# Fitting an antibody Fv to an anti-sigma factor antagonist

The surface covered by this antibody Fv lies on an anti-sigma factor antagonist from Micromonospora. It spans helices bearing tryptophans, aliphatic residues and arginines, together with neighbouring loops. All structures and binding effects here are computed, not measured.

Target: MREREERFHVETSVSDDAVCVRAVGVVDIATVAAFRAALWAAPARPELRVDLSGVRVLSAAGVRTLVAARLWVRAQGGELVLVDPPPVVERVLRATGLRRVMPVVAGAAPERLLAAV

Starting Fv: VH: DVQLQESGPSLVKPSQTLSLTCSVTGDVDESFSVSWIRKFPGNRLEYMGYVFIEDLKHYNPSLKSRISITRDTSKNQYYLDLNSVTTEDTATYYCANVAGDYWGQGTLVTVSA VL: DIVLTQSPATLSVTPGNSVSLSCRASQSILSNLHWYQQKSHESPRLLIKYASTLESGIPSRFSGSGSGTDFTLSINSVETEDFGMYFCQQTQQDPRTFGGGTKLEIK

The two are predicted to dock like this:
Amino acid sequence: MREREERFHVETSVSDDAVCVRAVGVVDIATVAAFRAALWAAPARPELRVDLSGVRVLSAAGVRTLVAARLWVRAQGGELVLVDPPPVVERVLRATGLRRVMPVVAGAAPERLLAAV
Amino acid sequence: DVQLQESGPSLVKPSQTLSLTCSVTGDVDESFSVSWIRKFPGNRLEYMGYVFIEDLKHYNPSLKSRISITRDTSKNQYYLDLNSVTTEDTATYYCANVAGDYWGQGTLVTVSA
Amino acid sequence: DIVLTQSPATLSVTPGNSVSLSCRASQSILSNLHWYQQKSHESPRLLIKYASTLESGIPSRFSGSGSGTDFTLSINSVETEDFGMYFCQQTQQDPRTFGGGTKLEIK
């Protein structure tokens, strides 16, 4: 069993007009409860950014959680935006049709302060 | 193009359960859901709670176990039950979508012996 | 619970003049503050969301400002249809709460 204690974790950051929830690892039946809890605990903002750059697996349970989170954010008058889905996740988003209804953006890098090179 | 309408009794006796229905008409999608708000005599507004999918809901702690908010999405109806009412529950009751841009007309409920 | 304190309780104004209504939160709510109007015998009407975003269909004489704990609703050149109650609401944390309201009335 590779890295069994670190299958999934989430990081949340909050600003005046956005919340960013960054998911890292495997999103499957065993871990989706933590993913859902983080999305539901995110305070209301005009935008909920879900950063998928660290996701290695996005199962059907993870997809359903994203759909439900989008519905809740929209019920509050906001918008859910996906950030940096890796290729494996991008394929899942396209196969499920979610790419057509969920905006996808490249991550801003304010935490990394990328130097111009 | 979305309308909300509260219905139910206008008079309820103390210790009974106040039951109201919010009927929603018009084009709504899966993200539409309802909250309940009441306005007391003297113009004080209280947010009672909301219900949504996957057991996502919140009840104002001031109402605790007395409140239940449920829905029937096949009928586009949302229900408020408030148990063990007292005269202090006399208010105009509104349903509104969670975002707050659609409101019903409100219905006055008087709790009196 | 987050307490919202609105002031003044009543504001008398001659149509054509401009006014500002205050809402103060007991702790920071960032920009999660919304403004509603309620005229006599009507339901609340959303005017401003997220402190400063004008709701669709609301006249541009309404504007909102502030963040953190201090918020202002401004009405530039008050019209006769603007008289009524104004409430602020926070959605930073549950339970969501409303202010006590400001009554805008004709002088």
């Amino acid at each position: 069993m590779r890295e069994r204690e670190e299958r999934f974790h989430v990081e949340t950051s909050v600003s005046d007009d956005a919340v960013c929830v960054r998911a890292v690892g495997v999103v499957d039946i065993a871990t989706v409860a933590a993913f859902r809890a983080a999305l539901w605990a995110a305070p209301a903002r005009p935008e909920l950014r879900v950063d998928l750059s660290g996701v290695r697996v996005l199962s059907a349970a993870g997809v359903r959680t994203l759909v439900a989170a989008r519905l809740w954010v929209r019920a509050q008058g906001g918008e859910l935006v996906l950030v940096d889905p890796p290729p494996v996740v991008e394929r899942v988003l396209r196969a499920t049709g979610l790419r057509r209804v969920m905006p996808v953006v490249a991550g801003a890098a304010p935490e990394r302060l990328l130097a111009a090179v | 193009d979305v309308q909300l309408q509260e219905s139910g009794p206008s008079l309820v006796k103390p210790s009974q359960t106040l039951s109201l229905t919010c009927s929603v008409t018009g084009d709504v999608d899966e993200s539409f859901s309802v909250s309940w708000i009441r306005k007391f005599p003297g113009n004080r507004l209280e947010y009672m709670g909301y219900v949504f999918i996957e057991d996502l809901k919140h009840y104002n702690p001031s109402l605790k176990s007395r409140i239940s908010i449920t829905r029937d999405t096949s009928k586009n109806q949302y229900y408020l039950d408030l148990n063990s009412v007292t005269t202090e529950d006399t208010a105009t009751y509104y349903c509104a979508n969670v975002a707050g841009d659609y409101w019903g007309q409100g219905t006055l409920v008087t709790v009196s012996a | 619970d987050i307490v919202l304190t609105q002031s003044p309780a009543t504001l008398s104004v001659t149509p054509g003049n401009s006014v500002s209504l205050s809402c103060r939160a007991s702790q920071s709510i960032l920009s999660n503050l919304h403004w509603y109007q309620q005229k006599s015998h009507e339901s609340p009407r959303l005017l401003i969301k997220y402190a400063s975003t004008l709701e669709s269909g609301i006249p541009s004489r309404f504007s909102g400002s502030g963040s953190g704990t201090d918020f202002t609703l401004s009405i530039n050149s008050v019209e006769t249809e603007d008289f009524g109650m104004y409430f602020c609401q926070q959605t930073q944390q549950d339970p969501r709460t409303f202010g006590g309201g400001t009554k805008l009335e004709i002088k």

H: and L: mark heavy- and light-chain residues, and unprefixed residues belong to the target. Numbering is sequential along each chain, without an antibody scheme. Each round mutates the current lead, initially the starting Fv.

## Round 1: H:Ser31 to Leu, H:Val98 to Leu

Bearing H:Ser31 to Leu and H:Val98 to Leu, the Fv is predicted to bind much less strongly, and both are dropped. H:Ser31 in CDR-H1 lies against Leu71 and Arg74, while H:Val98 in CDR-H3 meets Trp72, Ala75 and Gln76. Leucines may crowd this helix, but the mutant cannot be placed reliably enough to tell.

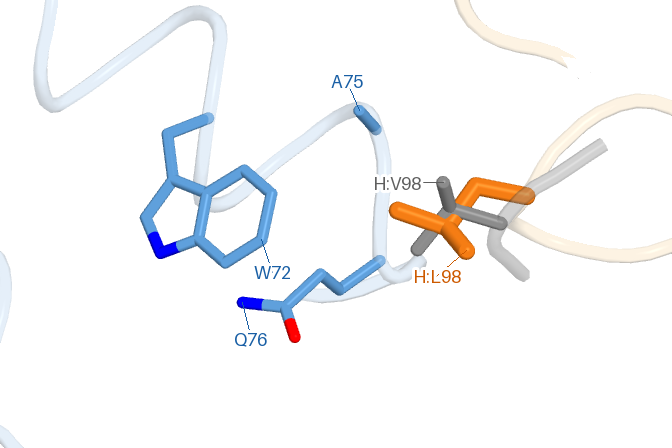
H:Val98 to Leu near Trp72, Ala75 and Gln76, with the old side chain gray, the new orange and target residues blue. These views use one predicted model apiece and draw its polar contacts as dashes; a bond that most other predictions lack is treated as absent in the text.

## Round 2: H:Ser33 to Val, L:Gln92 to Tyr

Applying H:Ser33 to Val and L:Gln92 to Tyr yields a much tighter predicted binder, which becomes the current lead. Valine reaches Trp72 and Ala75 where serine had no stable contact, plausibly burying more nonpolar surface. In CDR-L3, tyrosine trades a hydrogen bond to Arg45 for contact with Pro43. Elsewhere, H:Ser31 gains a hydrogen bond to the Leu71 backbone, and H:Asp55 a salt bridge to Arg36.

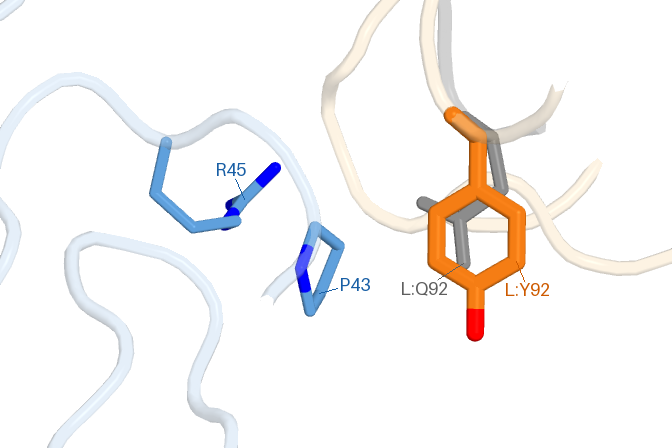
L:Gln92 to Tyr beside Pro43 and Arg45.

## Round 3: H:Tyr50 to His, H:Leu56 to Phe

The complex bearing H:Tyr50 to His and H:Leu56 to Phe is predicted to be looser, so the current lead stands. In CDR-H2, histidine still touches Trp72, but phenylalanine keeps only Trp40 of leucine's tryptophan partners. H:Asp55 also loses its bonds to Arg36 and Trp40, suggesting a less well seated loop.

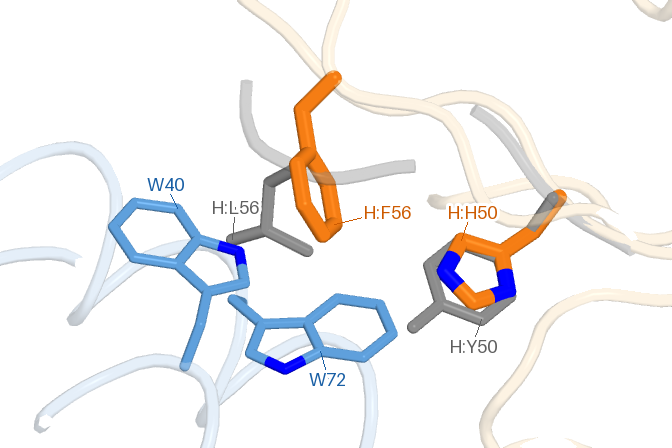
H:Tyr50 to His and H:Leu56 to Phe near Trp40 and Trp72, with the old binder overlaid on the new pose.

## Round 4: H:Leu56 to Asn, H:His58 to Phe

Computed for H:Leu56 to Asn and H:His58 to Phe: tighter binding, so both carry forward. Asparagine rests against Trp40 and Trp72 as leucine did, and neither side chain at H:58 steadily touches the target. The contacts do not explain the gain.

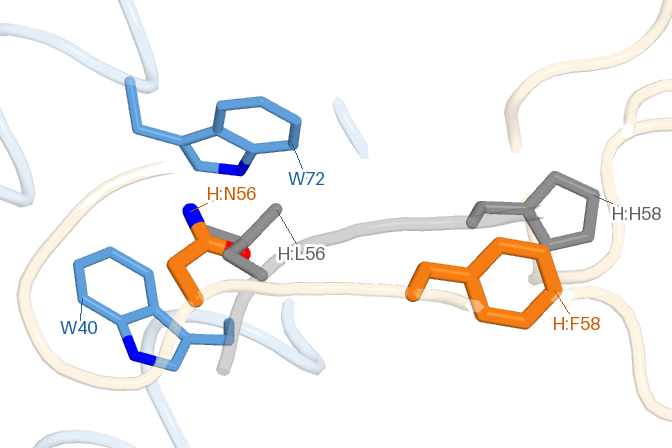
H:Leu56 to Asn and H:His58 to Phe, with Trp40 and Trp72.

## Round 5: L:Asn32 to Gly, L:Tyr92 to Phe

After L:Asn32 to Gly and L:Tyr92 to Phe, the Fv is expected to bind more loosely, and neither is kept. Phenylalanine preserves the Pro43 contact. Glycine, however, removes the CDR-L1 amide that hydrogen-bonds to Arg45 and the Ala44 backbone, which seems the likelier cost.

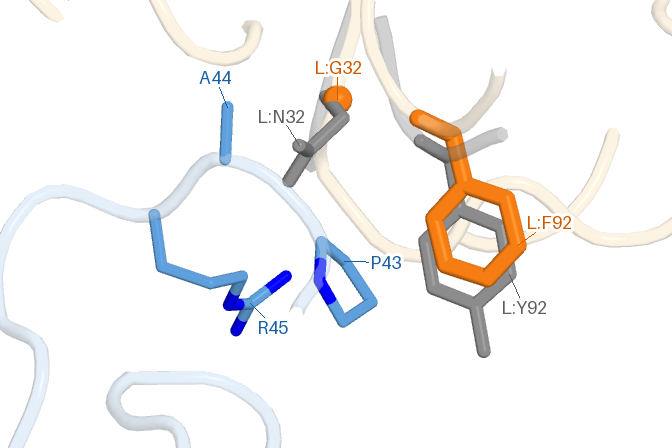
L:Asn32 to Gly and L:Tyr92 to Phe, with Pro43, Ala44 and Arg45.

## Round 6: H:Val98 to His, L:Asn32 to Ala

Bearing H:Val98 to His and L:Asn32 to Ala, the Fv is modelled as binding much less strongly and is set aside. Histidine retains Trp72 and Ala75 but brings a larger, polar ring to them. Alanine only grazes Ala44 and Arg45, without asparagine's hydrogen bonds, and L:Arg96 loses its bond to Gln76. Either mutation could be responsible.

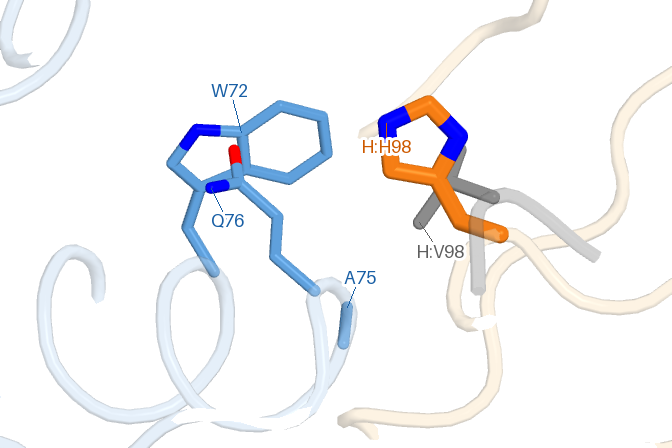
H:Val98 to His near Trp72, Ala75 and Gln76.

## Round 7: H:Phe52 to Met, L:Leu30 to Phe

H:Phe52 to Met and L:Leu30 to Phe, applied together, yield a much looser predicted binder and are discarded. Methionine still meets Leu71 and Trp72, and L:Phe30 adds Arg45 to the existing Val14 contact. Yet H:Asp55 loses its salt bridge and H:Asn56 leaves Trp72, so the rigid H:Phe52 ring may help position CDR-H2.

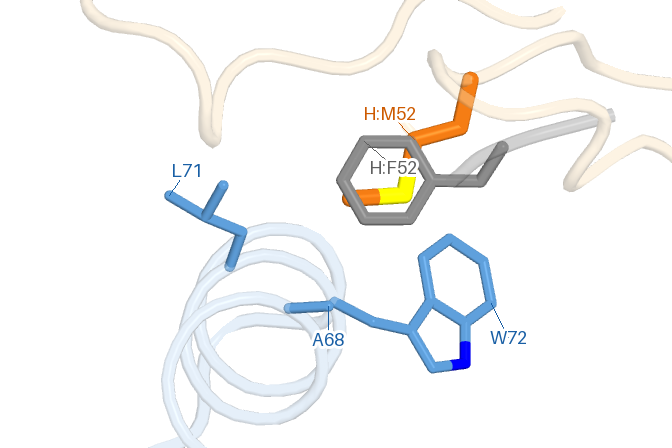
H:Phe52 to Met near Ala68, Leu71 and Trp72.

## Round 8: H:Asp55 to Lys, H:Asn56 to His

The complex with H:Asp55 to Lys and H:Asn56 to His is expected to be looser, leaving the current lead unchanged. Histidine keeps both tryptophan contacts, but lysine forfeits the Arg36 salt bridge. A positive charge probably suits this arginine's surroundings poorly.

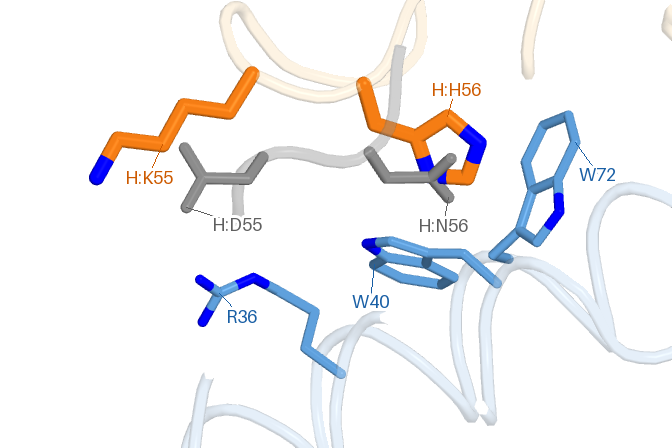
H:Asp55 to Lys and H:Asn56 to His, with Arg36, Trp40 and Trp72.

## Round 9: H:Ser31 to Asn, L:Tyr50 to Ile

Computed for H:Ser31 to Asn and L:Tyr50 to Ile: roughly unaltered binding, and the current lead stays. Asparagine touches Leu71, Arg74 and Ala75 but lacks serine's hydrogen bond. In CDR-L2, isoleucine gives up tyrosine's contacts with Ala44, Arg45 and Pro46. Either those contacts contribute little, or the mutations offset each other.

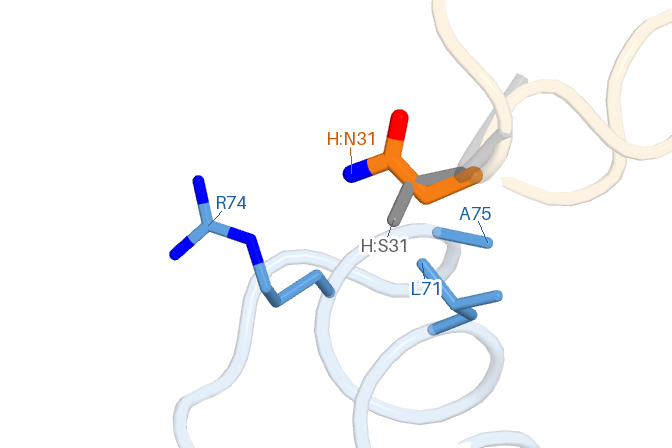
H:Ser31 to Asn beside Leu71, Arg74 and Ala75.

## Round 10: H:Ser31 to Ala, H:Tyr50 to Ala

After H:Ser31 to Ala and H:Tyr50 to Ala, the Fv is predicted to bind far more loosely, and both are dropped. No dependable bound structure emerges. The mutations remove the hydroxyl that bonds to Leu71 and the ring that covers Trp72. Since round 9 tolerates losing that bond, the ring may matter more.

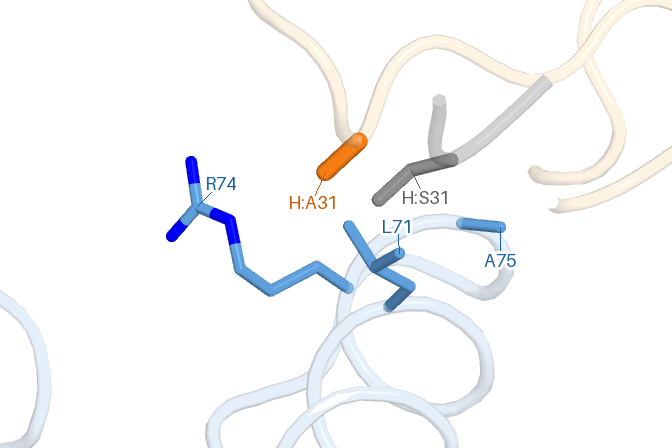
H:Ser31 to Ala, with Leu71, Arg74 and Ala75.

## Round 11: L:Tyr92 to Ile, L:Arg96 to Ile

Bearing L:Tyr92 to Ile and L:Arg96 to Ile, the Fv is expected to bind much less strongly and is not retained. L:Ile92 still meets Pro43, but L:Ile96 cannot replace arginine's hydrogen bond to Gln76. Heavy-chain bonds to Leu71 and Arg36 also disappear, suggesting effects beyond CDR-L3.

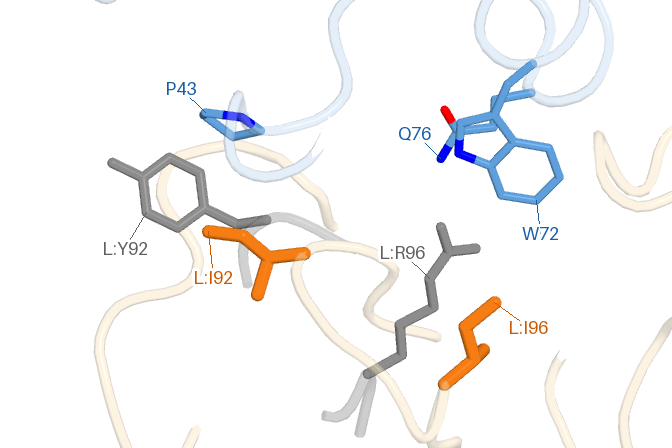
L:Tyr92 to Ile and L:Arg96 to Ile, with Pro43, Trp72 and Gln76.

## Round 12: H:Val33 to Ser, H:Ile53 to Gln

Applying H:Val33 to Ser and H:Ile53 to Gln yields a much looser modelled binder, so the current lead stands. Serine releases Trp72 and Ala75, glutamine leaves Ala68 and merely brushes Leu71, and the Fv shifts on the target. This agrees with round 2 on the value of valine, although neither round isolates it.

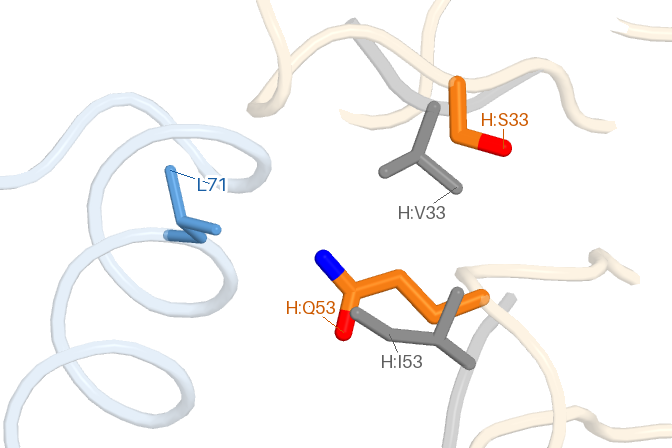
H:Val33 to Ser and H:Ile53 to Gln, with Leu71 and the old binder overlaid on the new pose.

## Round 13: H:Glu54 to Asp, H:Asn56 to Leu

The complex bearing H:Glu54 to Asp and H:Asn56 to Leu is predicted to be far looser, and neither is kept. Glutamate forms salt bridges with Arg36 and Arg64, whereas aspartate makes no lasting contact. It has the same charge but, one methylene shorter, probably lacks the reach. Leucine holds Trp40 but loses Trp72.

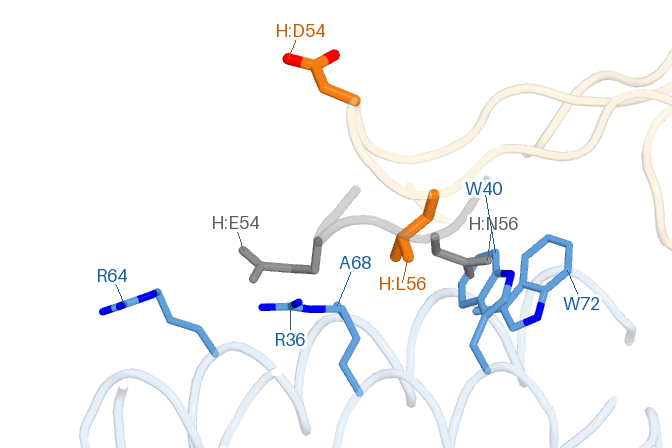
H:Glu54 to Asp and H:Asn56 to Leu, with Arg36, Trp40, Arg64 and Trp72.

## Round 14: H:Phe52 to Ile, L:Asn32 to Glu

Computed for H:Phe52 to Ile and L:Asn32 to Glu: much weaker binding, so both are discarded. The Fv shifts, and isoleucine adds Trp40 and Ala68 to Leu71 and Trp72. Glutamate keeps the Ala44 bond but loses Arg45 despite its complementary charge, and H:Asp55 loses its salt bridge. Touching more residues need not mean fitting better.

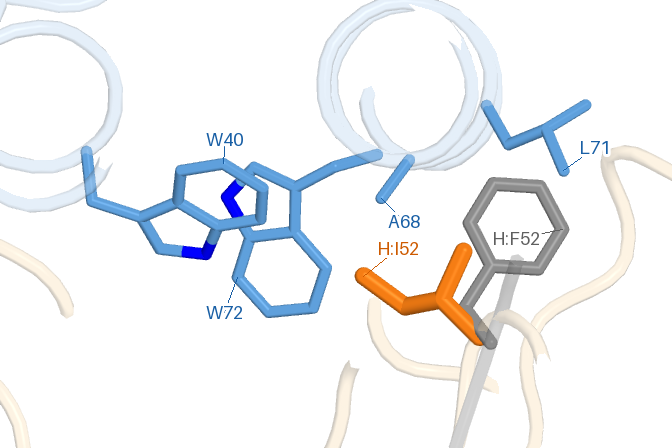
H:Phe52 to Ile near Trp40, Ala68, Leu71 and Trp72, with the old binder overlaid on the new pose.

## Round 15: H:Phe52 to Tyr, H:Ile53 to Lys

After H:Phe52 to Tyr and H:Ile53 to Lys, the Fv is expected to bind far more loosely, and the current lead remains. Tyrosine keeps Trp72 but loses Leu71, while lysine gives up Ala68. Both add polarity facing a nonpolar stretch of helix, where it may be costly to bury.

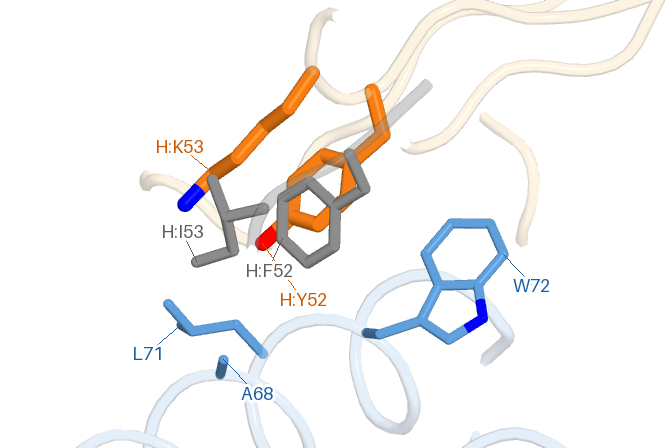
H:Phe52 to Tyr and H:Ile53 to Lys, with Ala68, Leu71 and Trp72.

## Round 16: L:Tyr50 to Glu, L:Asp94 to Asn

Bearing L:Tyr50 to Glu and L:Asp94 to Asn, the Fv is predicted to bind more strongly and becomes the current lead. Glutamate exchanges tyrosine's contacts along Ala44, Arg45 and Pro46 for a salt bridge to Arg45, which isoleucine in round 9 could not offer. That pairing plausibly helps. L:94 has no stable contact before or after, though it could contribute indirectly.

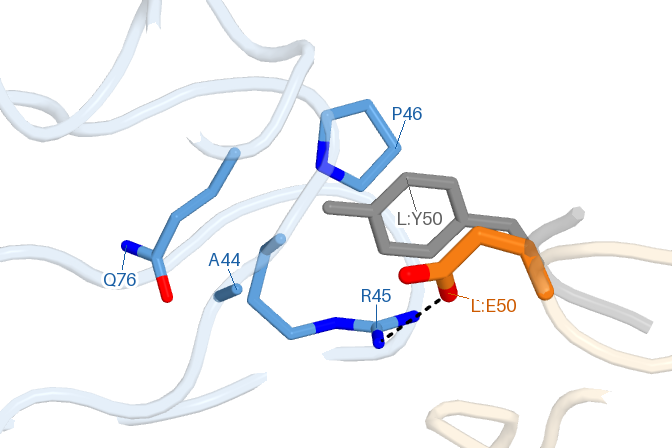
L:Tyr50 to Glu, with Ala44, Arg45, Pro46 and Gln76.

## The resulting design

The best design carries H:Ser33 to Val, H:Leu56 to Asn, H:His58 to Phe, L:Tyr50 to Glu, L:Gln92 to Tyr and L:Asp94 to Asn. It is predicted to bind much more tightly than the starting Fv, through a confidently modelled interface.

Final Fv: VH: DVQLQESGPSLVKPSQTLSLTCSVTGDVDESFVVSWIRKFPGNRLEYMGYVFIEDNKFYNPSLKSRISITRDTSKNQYYLDLNSVTTEDTATYYCANVAGDYWGQGTLVTVSA VL: DIVLTQSPATLSVTPGNSVSLSCRASQSILSNLHWYQQKSHESPRLLIKEASTLESGIPSRFSGSGSGTDFTLSINSVETEDFGMYFCQQTYQNPRTFGGGTKLEIK

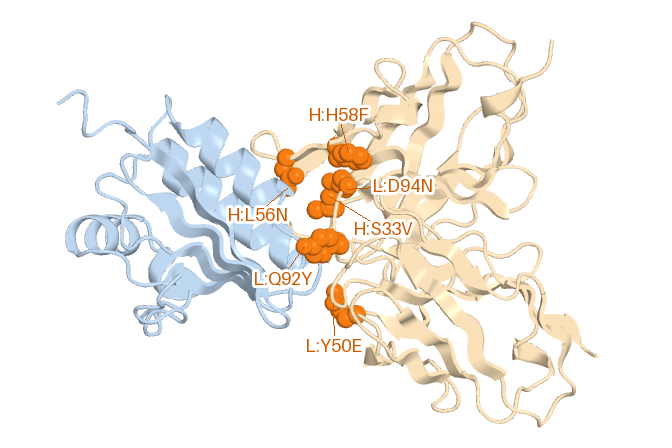
The final complex, with the target pale blue, the binder pale orange and mutated side chains as orange spheres.

## What this target wants from a binder

Because the mutations come in pairs, preferences at single positions are inferences. Over Ala68, Leu71, Trp72 and Ala75, the predictions favor closely fitted, largely nonpolar side chains: compact H:Val33 and H:Val98, aromatic H:Tyr50 and H:Phe52, and aliphatic H:Ile53. Nearby, they favor H:Asn56 against the tryptophans and L:Tyr92 against Pro43.

Around this core, they favor acids that reach the arginines: H:Glu54 for Arg36 and Arg64, H:Asp55 for Arg36, and L:Glu50 for Arg45. They also favor hydrogen bonds from L:Asn32 to Ala44 and Arg45, and from L:Arg96 to Gln76.

The predictions argue against enlarging H:Val98, replacing the H:Tyr50 or H:Phe52 rings, making H:Val33 or H:Ile53 polar, shortening H:Glu54, reversing the charge of H:Asp55, or giving up L:Asn32 or L:Arg96.